# Fitting an antibody to a bacterial CRM domain

On one helix of this target sits a lysine that our starting antibody surrounds with phenylalanine, leucine and tyrosine, drawn from both of its chains. The target is a CRM domain-containing protein from a Gammaproteobacteria bacterium, and the binder is an antibody Fv. Every structure and outcome here is a model's prediction, unverified by experiment.

The target, possibly one domain of a longer protein: MFKKNAQKKYLRKLGHKLKPVVFIGNSGLSESVLKELFSTINHHELIKIKIKASNRIIRDQIIDEICKKTATQLVTQIGGIALIYKKNPETPKIKLPK

The starting heavy and light chains: VH: QVQLQQSDAELVKPGASVKISCKASGYTFTSFYIHWAKQKPEQGLEWIGYIQPGSGETKYNEKFKGKATLTADKSSSTAYMQLNSLTSEDSAVYFCKRDLFGHWGQGTTLTVSS VL: DIQMTQSPASLSVSVGETVTITCRASENLEVWLAWYQQKQGKSPQLLVYAAELLADGVPSRFSGSGSGTQYSLKINSLQSEDFGSYYCQHVYYFLTTFGGGTRLEIK

The two are predicted to dock like this:
Amino acid sequence: MFKKNAQKKYLRKLGHKLKPVVFIGNSGLSESVLKELFSTINHHELIKIKIKASNRIIRDQIIDEICKKTATQLVTQIGGIALIYKKNPETPKIKLPK
Amino acid sequence: QVQLQQSDAELVKPGASVKISCKASGYTFTSFYIHWAKQKPEQGLEWIGYIQPGSGETKYNEKFKGKATLTADKSSSTAYMQLNSLTSEDSAVYFCKRDLFGHWGQGTTLTVSS
Amino acid sequence: DIQMTQSPASLSVSVGETVTITCRASENLEVWLAWYQQKQGKSPQLLVYAAELLADGVPSRFSGSGSGTQYSLKINSLQSEDFGSYYCQHVYYFLTTFGGGTRLEIK
Repeated sequence: MFKKNAQKKYLRKLGHKLKPVVFIGNSGLSESVLKELFSTINHHELIKIKIKASNRIIRDQIIDEICKKTATQLVTQIGGIALIYKKNPETPKIKLPK
Repeated sequence: QVQLQQSDAELVKPGASVKISCKASGYTFTSFYIHWAKQKPEQGLEWIGYIQPGSGETKYNEKFKGKATLTADKSSSTAYMQLNSLTSEDSAVYFCKRDLFGHWGQGTTLTVSS
Repeated sequence: DIQMTQSPASLSVSVGETVTITCRASENLEVWLAWYQQKQGKSPQLLVYAAELLADGVPSRFSGSGSGTQYSLKINSLQSEDFGSYYCQHVYYFLTTFGGGTRLEIK
């Protein structure tokens, strides 16, 4: 959903020092985890999450499901850590470059 | 690679019960919710409920409480839906699906003879 | 409970035309609306989620739009493989409501 590579690069720079704030474990994307994701994404717009999965294919499937359910975009992924972004249309905090 | 294989079509009498199966492959069965939906001809889709196979957590659409019971067998990677006290209104195609936006089973047609 | 009304209920169109299908909700859905395509005898396939985001592998001739209580699915330059039924779906957390469907027939 990024209109330009410059926006993705900017978000990657902003997110570089972030620590994961939501953990997705063995039970996958539960209702309580999903509520936490919505709240955290709306508050910060850009967050890191950590996914524990049995293999890389399953991990990527979980990340895809997260992004669809939360309407977020995947900025970058390194191993089990994903950086995801969603603009808060009512109270935006991050201004993307044009 | 992700596949949900549902059991064959069923023809049953009113008052009976049926158990529809949904065998999962190509992923870790316990890591994703299984949802069930009902589709009557020309009436669209209705959500029935879900089960988390790892924890056994279930939730039902109020309309289907008492009608449907969702279970899962981890050892066979198979989810089940039992429908009780069947009537002609239960005649439909039933789908399982992995999570809300995931892969769908091929559907199981249930015909309840009147 | 949220009610979802699709219009039109059916539509007969020719290949190459542009089609718009609408979905109206009884409550504000914000953007939590998906669109599905279902061909005869097959399971539904996701086209659009979060009102406007295309699912992977969906041709760019499909587009979703809308917010609040009114949403649309647009198909530009209709192809023969596009006929079938289309459903809108409100998806909020784990609860979901489907629209009544729109049959798209080639004529």

Numbering runs sequentially along each chain, not by an antibody scheme. Binder residues are labeled heavy or light; all others, including that lysine, Lys68, belong to the target. Each design makes one swap in the current lead, initially the starting antibody.

## Heavy S31Y

Predicted affinity for the heavy S31Y variant stays about the same. In CDR-H1, heavy Ser31 only grazes the Asn26–Gly28 loop, whereas tyrosine rests against Asn26, Ala53, Ile58 and Ile62. There is apparently room for a ring, but the extra contact brings no clear benefit, and serine stays.

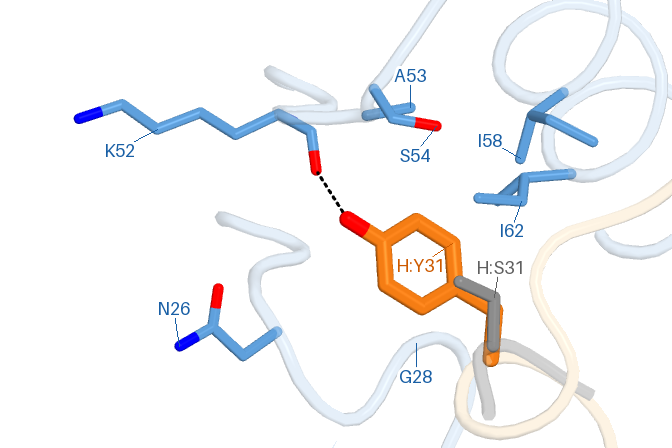
Heavy S31Y near Asn26, Ala53, Ile58 and Ile62, with the old side chain gray, the new one orange and target residues blue. In every panel, a dashed line is a polar contact in that particular model; the text follows the consensus of the predictions, so the two can differ.

## Light W32E

Modeling light W32E suggests severely impaired binding. Light Trp32, in CDR-L1, lies against Phe38, Thr70, Ala71 and Lys86; with glutamate, the model cannot place the antibody reliably. A carboxylate probably suits this largely nonpolar patch poorly, even with a lysine nearby. The swap is dropped.

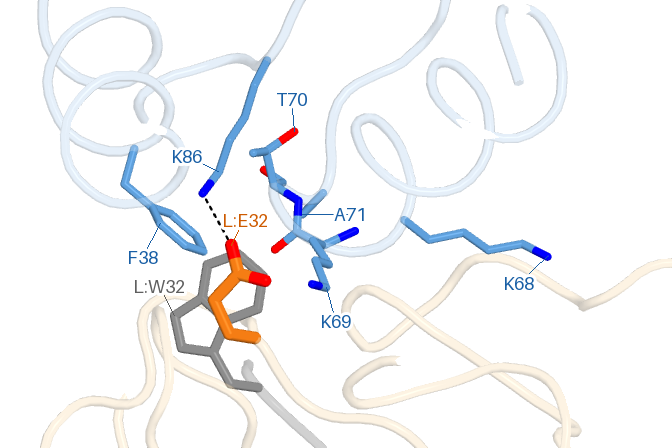
Light W32E beside Phe38, Thr70, Ala71 and Lys86.

## Heavy F32A

The binding call for heavy F32A is a large predicted loss. Heavy Phe32, in CDR-H1, leans on the helix at Gln61 and Ile62, and the alanine variant yields no dependable complex. A methyl group likely falls short of the surface the ring covers, so phenylalanine remains.

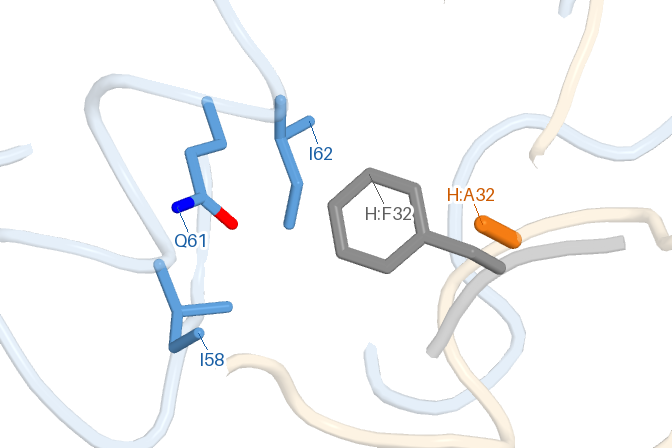
Heavy F32A, laid onto the earlier design's pose, with Ile58, Gln61 and Ile62.

## Heavy Y27K

With heavy Y27K, predicted affinity hardly moves. Heavy Tyr27 skims Ile58 and Gln61, and lysine merely brushes Asn55. Although some contacts shift elsewhere, this CDR-H1 side chain seems peripheral in either form. The current lead stands.

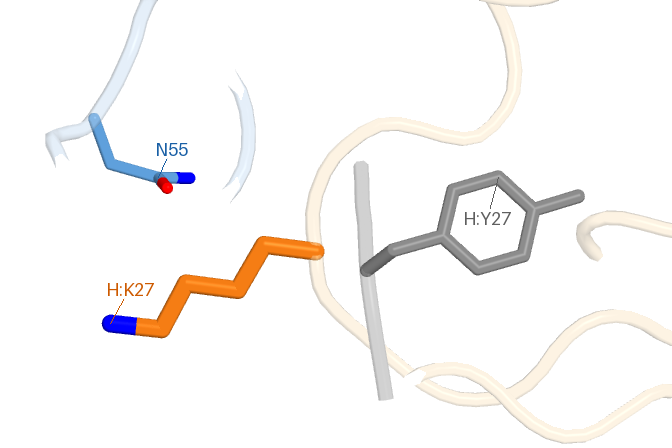
Heavy Y27K near Asn55, with the old binder laid onto the new pose.

## Light V91Y

Next comes light V91Y, which appears to enhance binding in the model. Light Val91, in CDR-L3, makes no consistent contact. Tyrosine hydrogen-bonds to the Lys68 backbone and packs against Lys69, plausibly because it spans a gap that valine cannot and ends in a hydroxyl.

Elsewhere, heavy Lys59 gains a salt bridge to Glu31, while light Tyr93 lets go of Leu34 and Lys35. This design becomes the current lead.

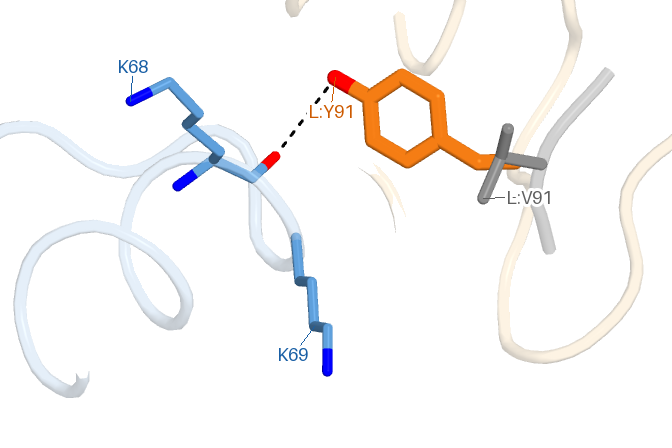
Light V91Y with Lys68 and Lys69.

## Heavy E57R

For heavy E57R, the computed verdict is a steep loss. Heavy Glu57, in CDR-H2, sits near the like-charged Glu31, so reversing its charge looks attractive. Yet arginine leaves the model without a trustworthy pose. The contacts do not explain why, and glutamate is retained.

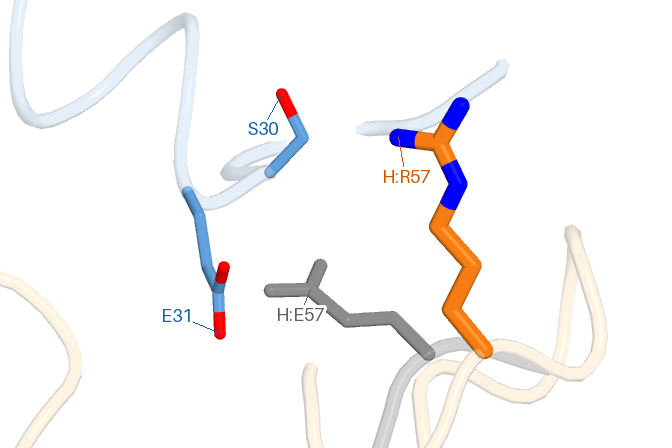
Heavy E57R near Ser30 and Glu31.

## Heavy F32V

Predicted affinity for heavy F32V falls sharply. Where heavy Phe32 packs against Gln61 and Ile62, valine, like alanine, gives no reliable docking. Being hydrophobic is apparently not enough: the position probably needs the ring's reach and breadth. The current lead is unchanged.

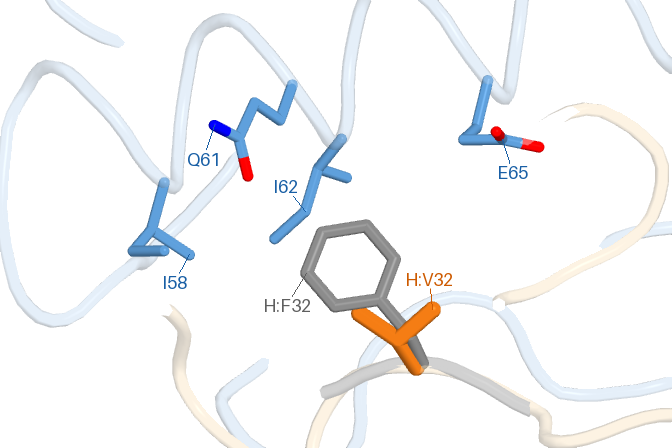
Heavy F32V, overlaid on the earlier design's pose, with Ile58, Gln61, Ile62 and Glu65.

## Light Y49R

In the model, light Y49R badly weakens binding. Light Tyr49 is a framework residue lying against Lys68, and no convincing complex emerges with arginine. A ring can cradle a lysine's hydrocarbon stem, while another positive charge would likely repel its tip. The swap is set aside.

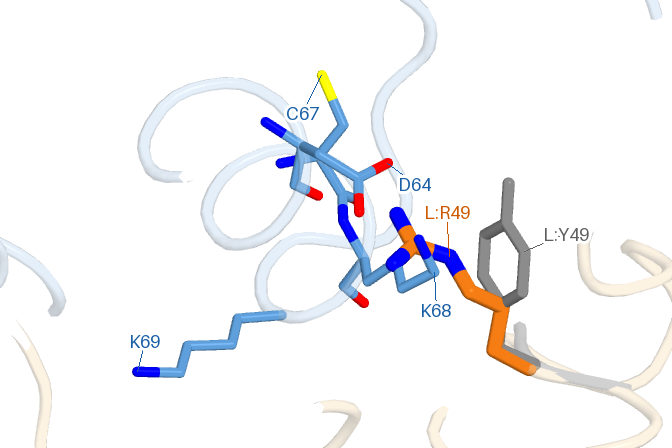
Light Y49R, placed on the earlier design's pose, with Asp64, Cys67, Lys68 and Lys69.

## Heavy R98L

The prediction for heavy R98L is a major loss. Heavy Arg98, at the base of CDR-H3, hydrogen-bonds to Gln61; with leucine, the pose becomes uncertain. Leucine cannot make that bond, though arginine may also matter for supporting the loop's shape. Arginine stays.

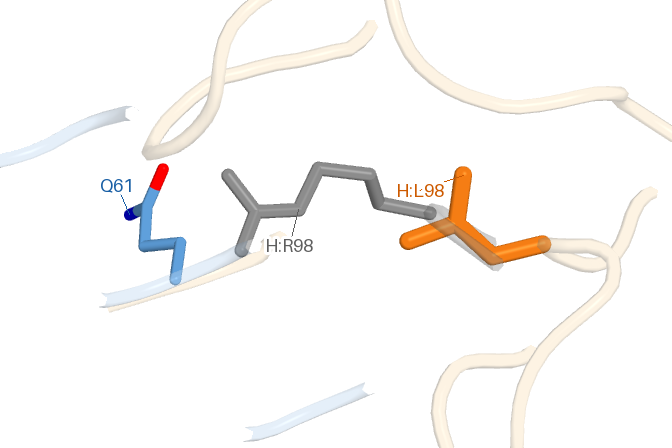
Heavy R98L beside Gln61.

## Heavy T28R

Predicted affinity rises sharply with heavy T28R. Heavy Thr28, in CDR-H1, hydrogen-bonds to Ser54. Arginine instead bonds to the backbones of Gly25 and Lys52 and packs against Asn26 and Ile58. Its long stem and branched, donor-rich tip seem well suited to bridging these target loops.

Nearby, heavy Gly26 gains a backbone hydrogen bond to Gln61, and heavy Ser31 pairs backbone to backbone with Leu29. Heavy Arg98 loses its Gln61 bond, so that bond seems dispensable here. This design takes over as the current lead.

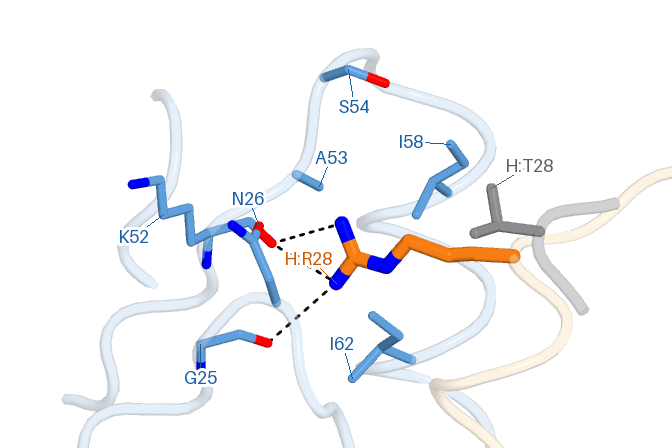
Heavy T28R among Gly25, Asn26, Lys52, Ser54 and Ile58.

## Heavy R28K

Modeled binding is much weaker with heavy R28K. Lysine hydrogen-bonds to the Asn26 backbone, giving up arginine's bonds to Gly25 and Lys52 and its packing. The link from heavy Gly26 to Gln61 also disappears. Since the charge is conserved, arginine's advantage probably comes from the shape of its guanidinium group. Heavy Arg28 is kept.

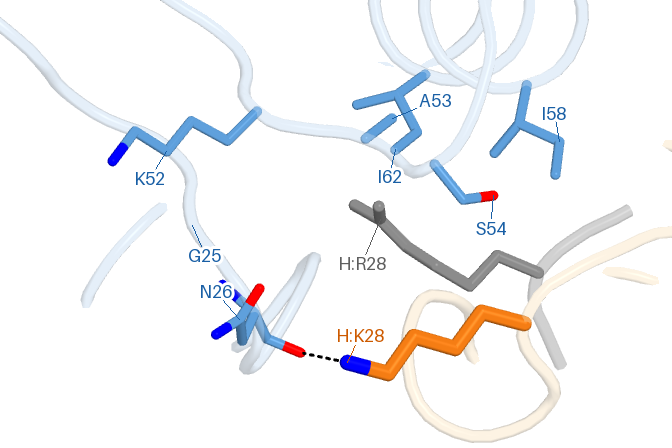
Heavy R28K with Gly25, Asn26, Lys52 and Ile58.

## Heavy Y33M

The binding call for heavy Y33M is little predicted change. Heavy Tyr33, in CDR-H1, touches Ser30 and hydrogen-bonds to the Glu31 backbone. Methionine makes only glancing contact with Leu29, Glu31, Leu34 and Lys69. New hydrogen bonds, from heavy Tyr50 to Glu31 and heavy Thr30 to the Asn26 backbone, may compensate. The current lead keeps tyrosine.

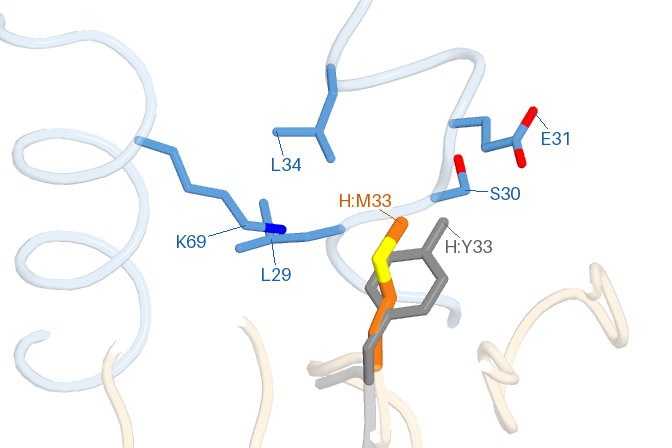
Heavy Y33M near Leu29, Ser30, Glu31, Leu34 and Lys69.

## Light W32Y

Predicted affinity for the light W32Y variant goes up. Tyrosine keeps tryptophan's packing against Phe38, Thr70 and Ala71, but not Lys86. Meanwhile, light Leu53 gains contact with Gln73, and light Tyr93 with Phe38. Together with the glutamate result, this suggests the patch prefers an aromatic residue, with the smaller ring perhaps letting its neighbors settle closer. This is the new current lead.

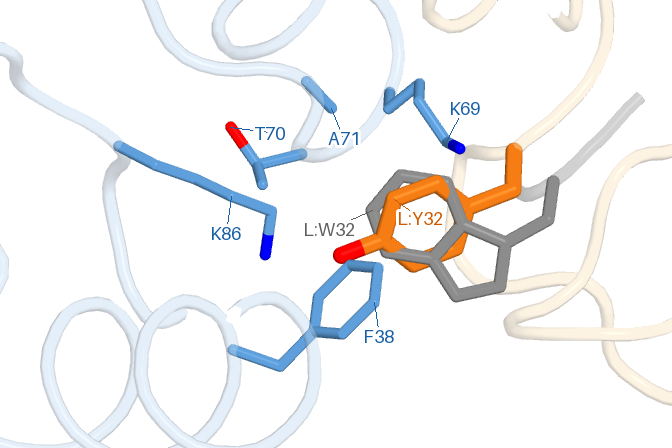
Light W32Y against Phe38, Thr70 and Ala71, with Lys86 nearby.

## Heavy F101K

Heavy F101K appears to cost a great deal of modeled binding. In CDR-H3, heavy Phe101 packs against Glu65, Lys68 and Lys69. Lysine keeps the backbone hydrogen bond to Glu65 and forms a salt bridge with Asp64, but abandons that packing. Heavy Arg28 also loses its bond to Lys52. An ion pair seems a poor trade for a ring among those long side chains, and phenylalanine stays.

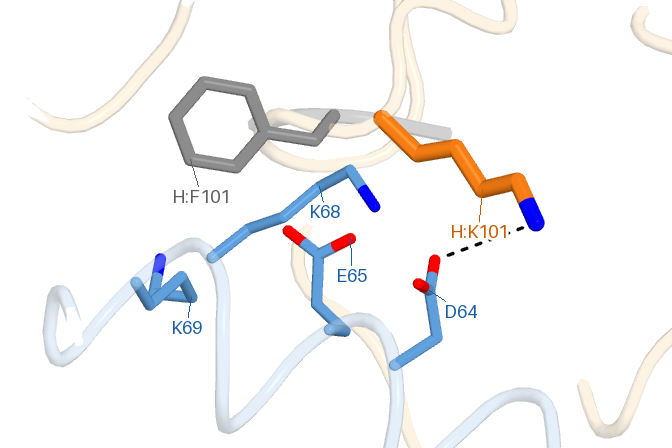
Heavy F101K with Asp64, Glu65, Lys68 and Lys69.

## Light Y49W

For light Y49W, the computed result is essentially a draw. Tryptophan preserves tyrosine's contact with Lys68 and adds Cys67. Given the arginine outcome, an aromatic face seems to matter more here than ring size. The current lead holds.

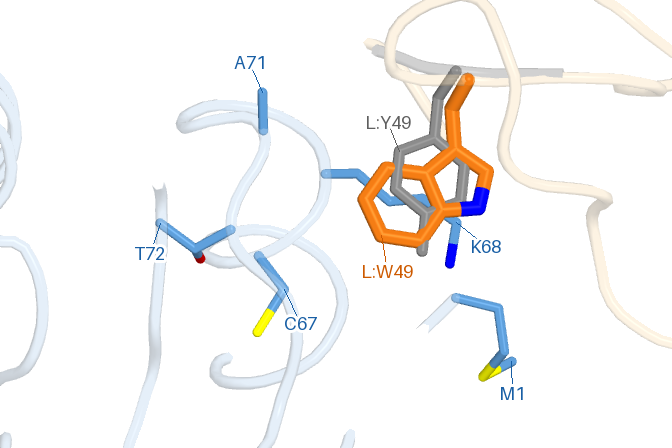
Light Y49W beside Cys67 and Lys68.

## What this target wants

The best design carries light V91Y, heavy T28R and light W32Y. It is predicted to bind far better than the starting antibody, and its modeled interface is confident.

Its sequences: VH: QVQLQQSDAELVKPGASVKISCKASGYRFTSFYIHWAKQKPEQGLEWIGYIQPGSGETKYNEKFKGKATLTADKSSSTAYMQLNSLTSEDSAVYFCKRDLFGHWGQGTTLTVSS VL: DIQMTQSPASLSVSVGETVTITCRASENLEVYLAWYQQKQGKSPQLLVYAAELLADGVPSRFSGSGSGTQYSLKINSLQSEDFGSYYCQHYYYFLTTFGGGTRLEIK

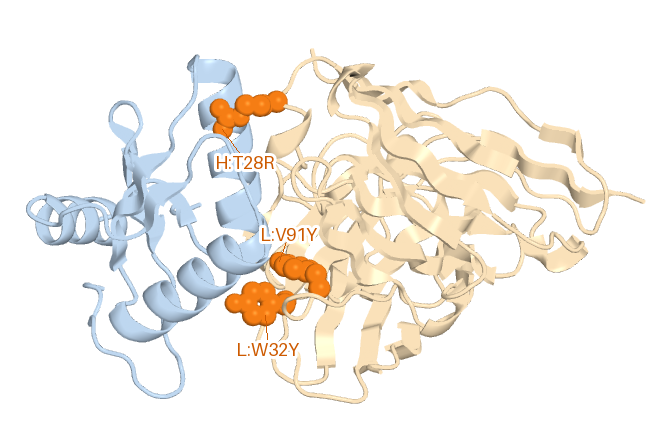
The final complex, with the target pale blue, the binder pale orange and side chains that differ from the start as orange spheres.

The predictions favor aromatic rings along the helix running from Gln61 to Thr70. That means phenylalanine at heavy 32 against Gln61 and Ile62, phenylalanine at heavy 101 among Glu65, Lys68 and Lys69, and tyrosine or tryptophan at light 49 beside Lys68. At light 32, tyrosine is preferred for the Phe38, Thr70 and Ala71 patch.

They also favor side chains that reach the target's backbone: arginine at heavy 28 for Gly25 and Lys52, and tyrosine at light 91 for Lys68. Heavy 27, 31 and 33 tolerate the swaps tried, without clear gain.

The model disfavors shrinking heavy Phe32, putting charges in place of the rings at light 32, light 49 or heavy 101, and substituting lysine for heavy Arg28. It also prefers heavy Arg98 to leucine and heavy Glu57 to arginine. On this surface, shape and backbone hydrogen bonding look like better guides to predicted binding than simply pairing opposite charges.